Engineer: How does a minibinder grip a helical surface rich in alanine and glycine, with so few large side chains to hold? That is the problem at this site on an EthD domain-containing protein from Pseudomonadota.

The target sequence: MLKLVAVWSAPKPEDREAFETAYANVHAPLARALPNLTSLETILVAEGLEGAEAGAYRFAIMTWPDKAALERDEQTPEWLALRADAGGMIERFGVTLVSSIGHDG

The starting binder: SEEELEELKEKMREHLDELIEELREIIGEDTPEEIVEEIKEGFIEQYGPQFEEIEDEEMMYKQLKIIAKKLFKWFRSDPEDFLEFARGAR

This is the structural model for those sequences.
């Protein structure tokens, strides 16, 4: 299976409620609408391991059957809408988003 | 350029206006016009820069429609929550 792992940095504390509502009402639903996506896992980071500083605020793990399925999704308006919303969230909340593509390990 | 961005925003307004009857069906025909306009202008300001590099107007319309429908459904589900979010974006 092909995986995309997206890592979000933390918005400012006063913006987190707004970030969470936008994520739940717009961003995650846009990701779920991708026609070839097998699954979406969303993770809100609670704490660092063994008392360490957490390195991220949220993860998303998106799964496709193979790279061809991802490439088909990349041509859809759903994909472009998802990318546009990610850009809008980055601009509004001053966060970083780093995405990596890999395989089941 | 600034001119290209303003031209794009005007195209986005035209597309949203074309969709307005469908979008009003989502939230209710009795929603005040000023609220509808507030949603439209907020959308254009937040997503206009993200649409700048799209050459295909049909593809731009499709993705704009997808996002707009999510926003209007959110307003339908929880108007106060949505308005707090939308007004904070300004």
């Amino acid at each position: 299976m092909l995986k995309l792992v997206a890592v979000w940095s933390a918005p400012k504390p006063e913006d987190r409620e707004a970030f969470e509502t936008a994520y739940a009402n717009v961003h995650a639903p846009l990701a779920r609408a991708l026609p070839n996506l097998t699954s979406l896992e969303t993770i809100l980071v609670a704490e660092g391991l063994e008392g360490a500083e957490a390195g991220a605020y949220r993860f998303a793990i998106m799964t496709w059957p193979d790279k061809a399925a991802l490439e088909r999704d990349e041509q859809t308006p759903e994909w472009l809408a998802l990318r546009a919303d990610a850009g809008g969230m980055i601009e509004r909340f001053g966060v970083t988003l780093v995405s990596s593509i890999g395989h089941d390990g | 350029s600034e001119e290209e961005l303003e031209e794009l925003k005007e195209k986005m307004r035209e597309h949203l206006d074309e969709l307005i009857e469908e979008l009003r069906e989502i939230i209710g025909e009795d929603t005040p016009e000023e609220i509808v306009e507030e949603i439209k202008e907020g959308f254009i300001e937040q997503y206009g820069p993200q649409f700048e590099e799209i050459e295909d107007e049909e593809m731009m319309y499709k993705q704009l429609k997808i996002i707009a429908k999510k926003l209007f459904k959110w307003f339908r589900s929880d108007p106060e929550d949505f308005l707090e979010f939308a007004r904070g974006a300004r």

Analyst: Such a surface calls for close nonpolar fit, plus partners for its scattered polar groups. Every structure and outcome here is a model's prediction, with nothing measured.

Engineer: Begin with D81->E in binder helix 4, where the aspartate only grazes target T21 and N25. Is predicted binding up, down, or flat?

Analyst: Up. E81 rests against target T21 and hydrogen-bonds to N25, probably because the extra methylene brings its carboxylate within reach. This mutant becomes the best design so far.

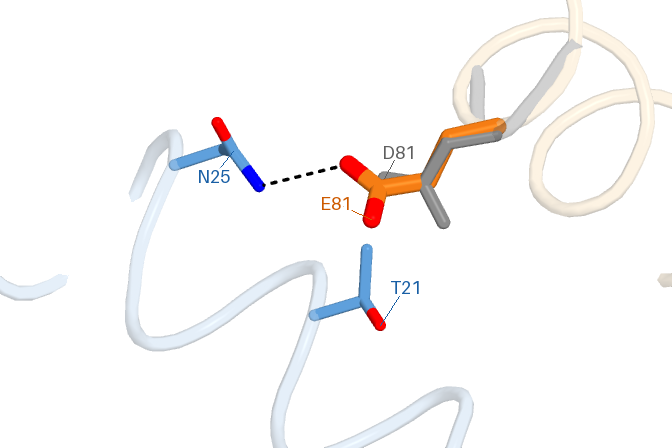
D81->E near target T21 and N25, with the old side chain gray, the new one orange and target residues blue. Here and below, any dashes link polar atoms that lie close in one sampled model; some don't hold up in repeat predictions, and the text doesn't count them.

Engineer: Binder F85, also in helix 4, contacts target A18, A22 and R92, with a backbone hydrogen bond to R92. Tell me what F85->W does to predicted affinity.

Analyst: Lowers it sharply, so F85 stays. Tryptophan keeps the A22 and R92 interactions but loses A18, and binder A89 leaves target R92. The larger ring seems to fit this spot poorly.

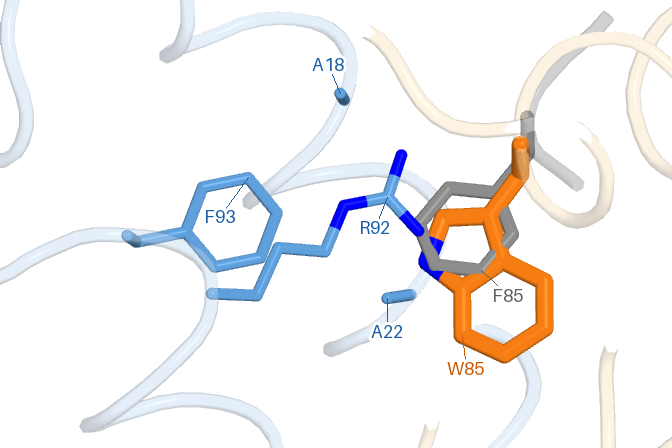
F85->W beside target A18, A22, R92 and F93.

Engineer: In binder helix 3, L71 just brushes target V26. How does L71->K look for binding?

Analyst: Poor; predicted binding deteriorates, and leucine stays. The binder adopts a different pose, with K71 skimming target T38. A charge may be unwelcome beside the nonpolar V26.

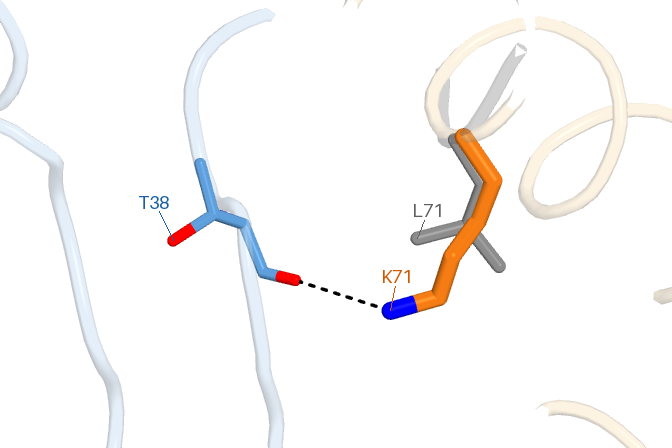
L71->K near target T38, with the old binder laid onto the new pose.

Engineer: Binder F51 in helix 2 touches target A84, and M59 in helix 3 touches target P77 and L80. What's the predicted effect of F51->I/M59->Y on binding?

Analyst: Strongly negative, and neither is kept. The mutant has no reliable placement on the target. Losing a ring at 51 or replacing flexible methionine with a rigid ring could spoil the fit, but their effects can't be separated.

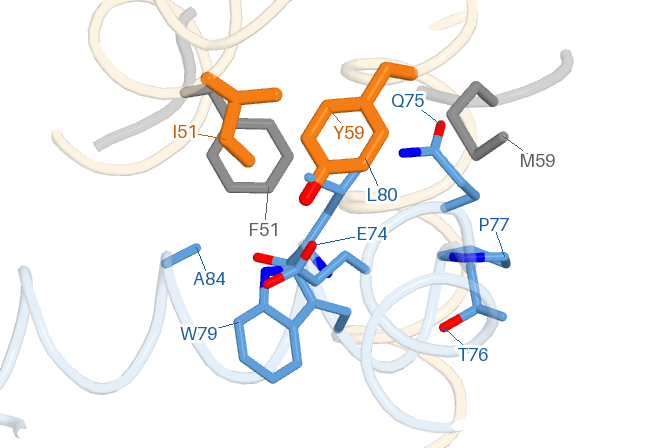
F51->I/M59->Y overlaid on the earlier pose, near target P77, L80 and A84.

Engineer: Take F85->E, replacing the binder ring that meets target A18, A22 and R92. Modelled binding: up, down, or flat?

Analyst: Far down, so it is set aside. No dependable bound arrangement emerges. Although glutamate could in principle pair with arginine, it probably can't replace the ring's nonpolar contact with the alanines.

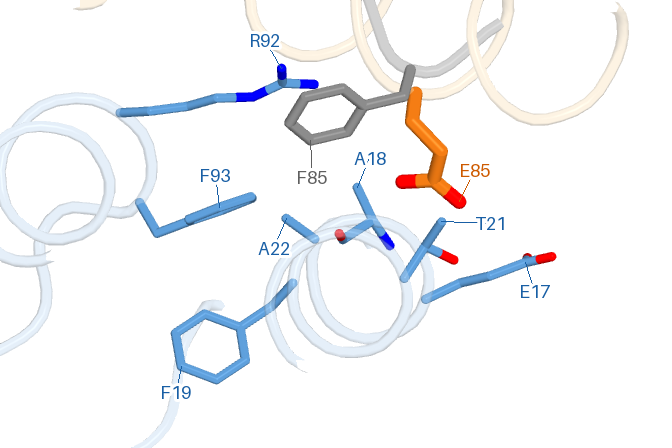
F85->E overlaid on the earlier pose, near target A18, A22 and R92.

Engineer: Binder Y47 in helix 2 lies against target A84 and D85, hydrogen-bonding to D85. Binder I66 in helix 3 meets target P77, E78 and A81. Tell me what Y47->F/I66->W does to expected affinity.

Analyst: Lowers it greatly, leaving the binder's position uncertain, and both are dropped. Phenylalanine lacks the hydroxyl for that hydrogen bond, while tryptophan may crowd the target helix. Either or both could be responsible.

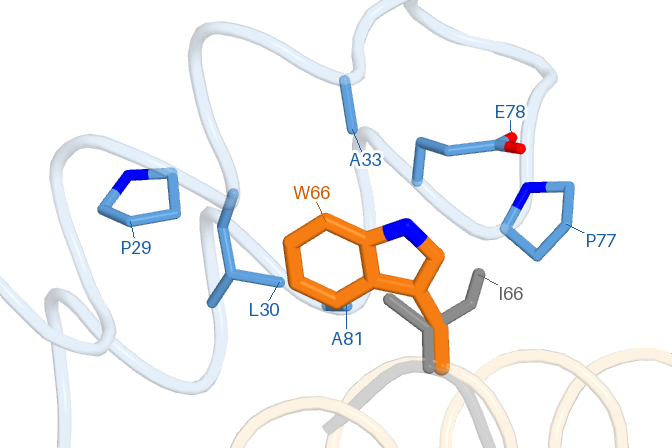
I66->W overlaid on the earlier pose, near target P77, E78 and A81.

Engineer: Binder Q50 in helix 2 covers target A84, G87 and G88, and I67 in helix 3 touches target A81. How does Q50->H/I67->Y look?

Analyst: Very poor; computed binding deteriorates steeply, and neither carries forward. There is no convincing docked structure. Alanine and glycine let helices approach closely, so rings may not fit, though neither substitution is tested alone.

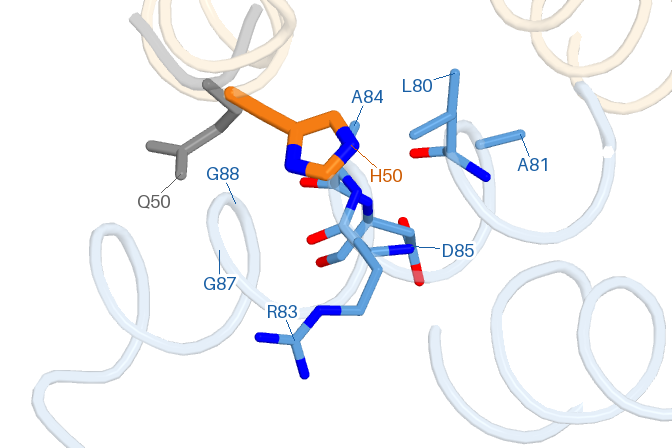
Q50->H overlaid on the earlier pose, near target A84, G87 and G88.

Engineer: Binder E81 touches target T21 and hydrogen-bonds to N25. What's the predicted effect of E81->R on binding?

Analyst: Negative, heavily so, and glutamate remains. The model can't settle on a placement. Arginine is longer and oppositely charged, and its side chain can't accept a hydrogen bond, any of which might matter here.

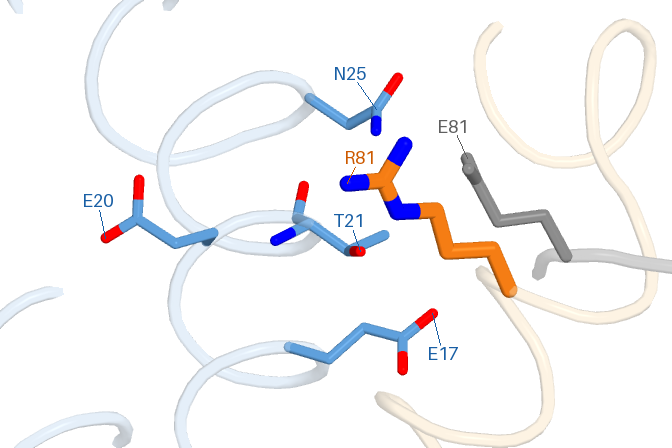
E81->R overlaid on the earlier pose, near target T21 and N25.

Engineer: F85->L puts an aliphatic binder side chain where the ring meets target A18, A22 and R92. Up, down, or flat for predicted binding?

Analyst: Down a long way, with no trustworthy complex, so F85 is retained. Given the tryptophan and glutamate results too, the site appears to want phenylalanine's size and flat shape as well as its hydrophobicity.

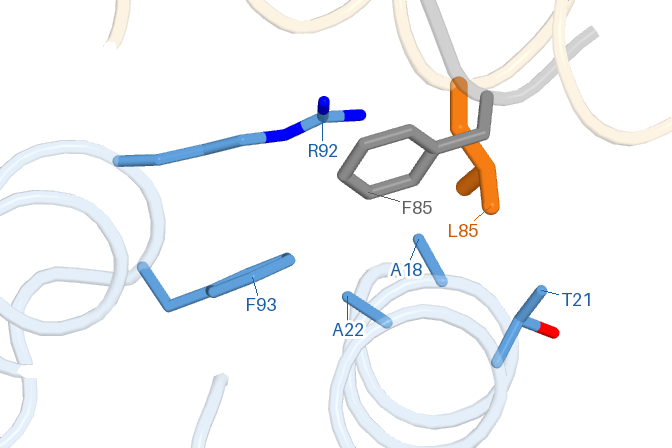
F85->L overlaid on the earlier pose, near target A18, A22 and R92.

Engineer: W74 in binder helix 3 spans target T21, A22, N25 and V26. Tell me what W74->Q does to modelled affinity.

Analyst: Lowers it severely, and W74 stays. The mutant finds no well-defined seat. Glutamine presumably can't match the broad indole face, which covers adjacent turns of the target helix.

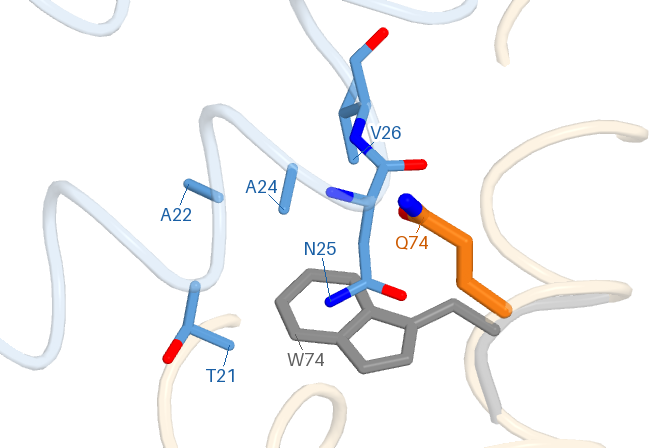
W74->Q overlaid on the earlier pose, near target T21, A22, N25 and V26.

Engineer: In the best design so far, Q63 in helix 3 contacts target L80. How does Q63->V look for binding?

Analyst: Very promising: predicted binding improves greatly, making this the best design so far. V63 nestles against target P77, L80 and A81. Binder I54 also reaches L80, while F51 leaves target A84. A compact nonpolar side chain likely suits this hydrophobic patch better than an amide.

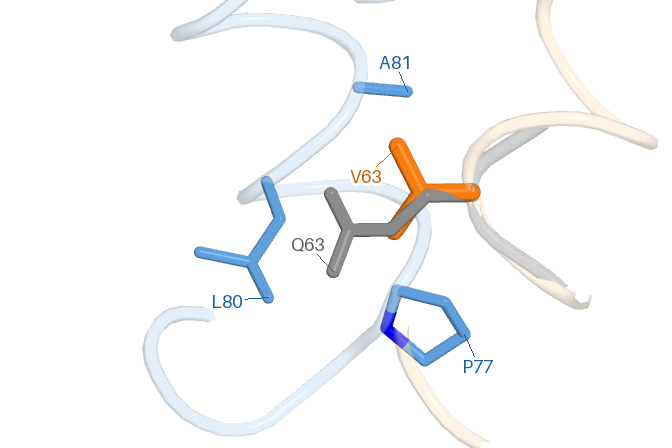
Q63->V beside target P77, L80 and A81.

Engineer: Binder K70, in helix 3, leans on target P29 and L30. What's the computed effect of K70->I on binding?

Analyst: Neutral, roughly, so lysine stays. I70 touches target V26 and L30, and binder W74 loses target A22. This looks like an even trade, suggesting that the charge isn't essential.

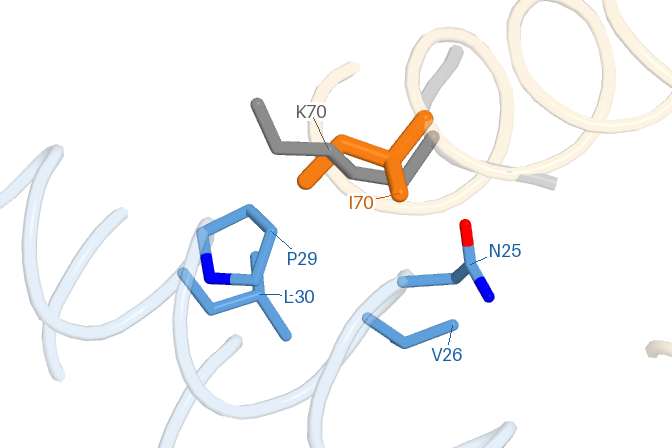
K70->I beside target V26, P29 and L30.

Engineer: I66->T shrinks the binder residue facing target P77, E78 and A81. Expected binding: up, down, or flat?

Analyst: About flat, and isoleucine is kept. T66 holds E78 and A81 but not P77. Binder I54 and A89 lose target L80 and R92 respectively, while binder Q46 gains a hydrogen bond to R92, which may offset the losses.

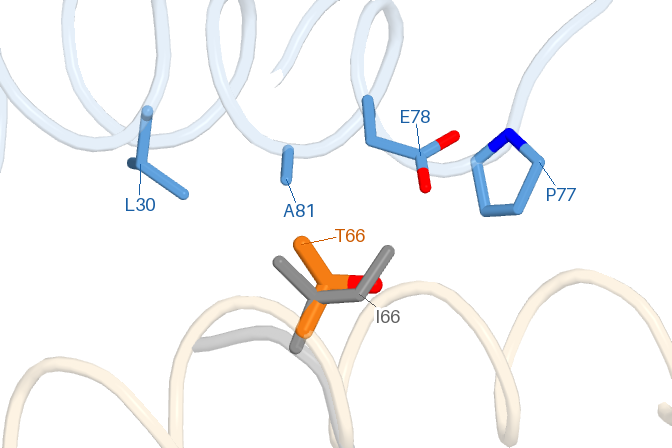
I66->T beside target P77, E78 and A81.

Engineer: Q46 in binder helix 2 hardly reaches target G88 and R92 in the best design so far. Tell me what Q46->W does to predicted affinity.

Analyst: Leaves it essentially unchanged, so Q46 remains. W46 covers target G88, R92 and F93, and binder A89 gains a backbone hydrogen bond to R92. But binder F85 loses both its packing and its hydrogen bond with R92, and W74 loses target A22. The gains and losses seem to cancel.

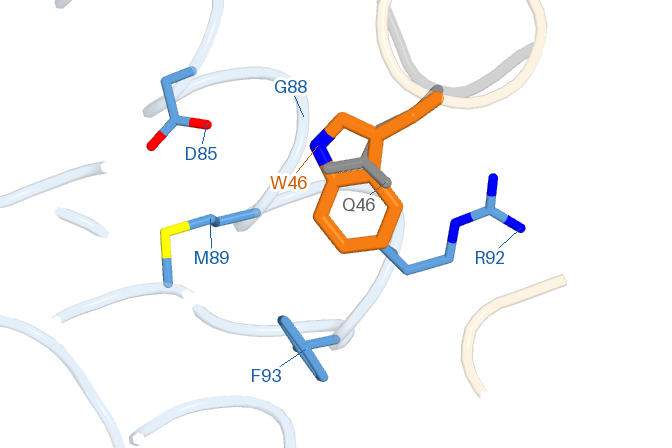
Q46->W beside target G88, R92 and F93.

Engineer: Binder V63 sits against target P77, L80 and A81, while L71 grazes target V26. How does V63->R/L71->Y look?

Analyst: Very poor; modelled binding falls sharply, and the pair is discarded. R63 keeps L80 and A81 and hydrogen-bonds to the L80 backbone, but loses P77. Y71 still only grazes V26. Despite some gains elsewhere, binder Y47, I54 and A89 lose target A84, L80 and R92 respectively. A long, charged residue on the nonpolar patch is a plausible cause, but tyrosine may contribute.

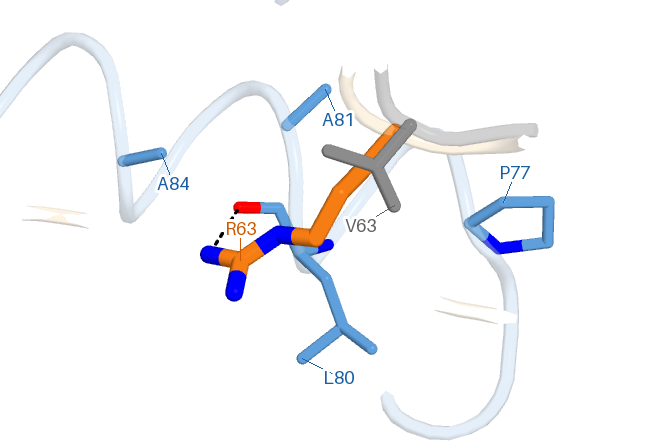
V63->R beside target P77, L80, A81 and A84.

Engineer: In binder helix 3, A68 has no consistent target contact, and L71 is at the fringe of target V26. What's the predicted effect of A68->L/L71->W on binding?

Analyst: Positive, and both carry forward. W71 now presses on target V26, as does binder K70, and binder Q46 hydrogen-bonds to target R92. Binder E81 loses its bond to target N25, while F85 and A89 lose target A18 and R92 respectively. The indole may bridge a gap that leucine can't. L68 still makes no regular target contact but might help internal packing, so neither substitution gets sole credit.

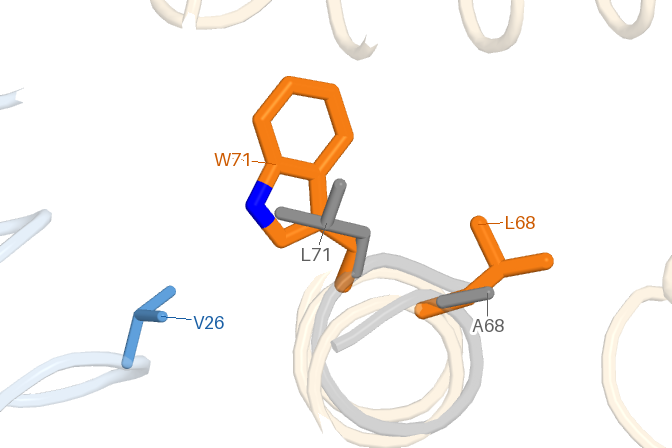
A68->L/L71->W with target V26.

Engineer: Which design ranks highest overall?

Analyst: The one carrying Q63->V/A68->L/L71->W/D81->E. It is predicted to bind far better than the start, with a confidently modelled interface.

Its sequence: SEEELEELKEKMREHLDELIEELREIIGEDTPEEIVEEIKEGFIEQYGPQFEEIEDEEMMYKVLKIILKKWFKWFRSDPEEFLEFARGAR

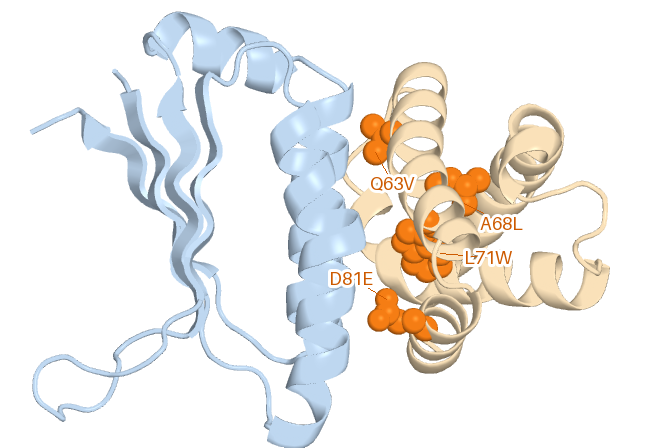
The final complex, with the target pale blue, the binder pale orange and side chains that differ from the start as orange spheres.

Engineer: So what does this target want from a binder?

Analyst: The predictions favor a closely fitted, largely nonpolar face on binder helix 3. Compact valine at 63, flanked by M59, I66 and I67, meets the target patch of P77, L80 and A81. Broad tryptophan at 74 covers target T21, A22, N25 and V26, and tryptophan at 71, accompanied by leucine at 68, adds contact with V26.

On binder helix 4, they favor phenylalanine at 85 against target A22 and R92, and glutamate at 81 beside target T21. On helix 2, Y47 hydrogen-bonds to target D85 and Q50 covers the target's G87 and G88, though neither role is tested alone. Binder positions 46, 66 and 70 each tolerate an alternative without predicted gain, so extra contacts needn't mean improvement.

The predictions disfavor tryptophan, leucine or glutamate at 85, glutamine at 74, lysine at 71 and arginine at 81. They also warn against arginine at 63 and new rings at 50, 59, 66 or 67, less firmly because those appear only in paired substitutions.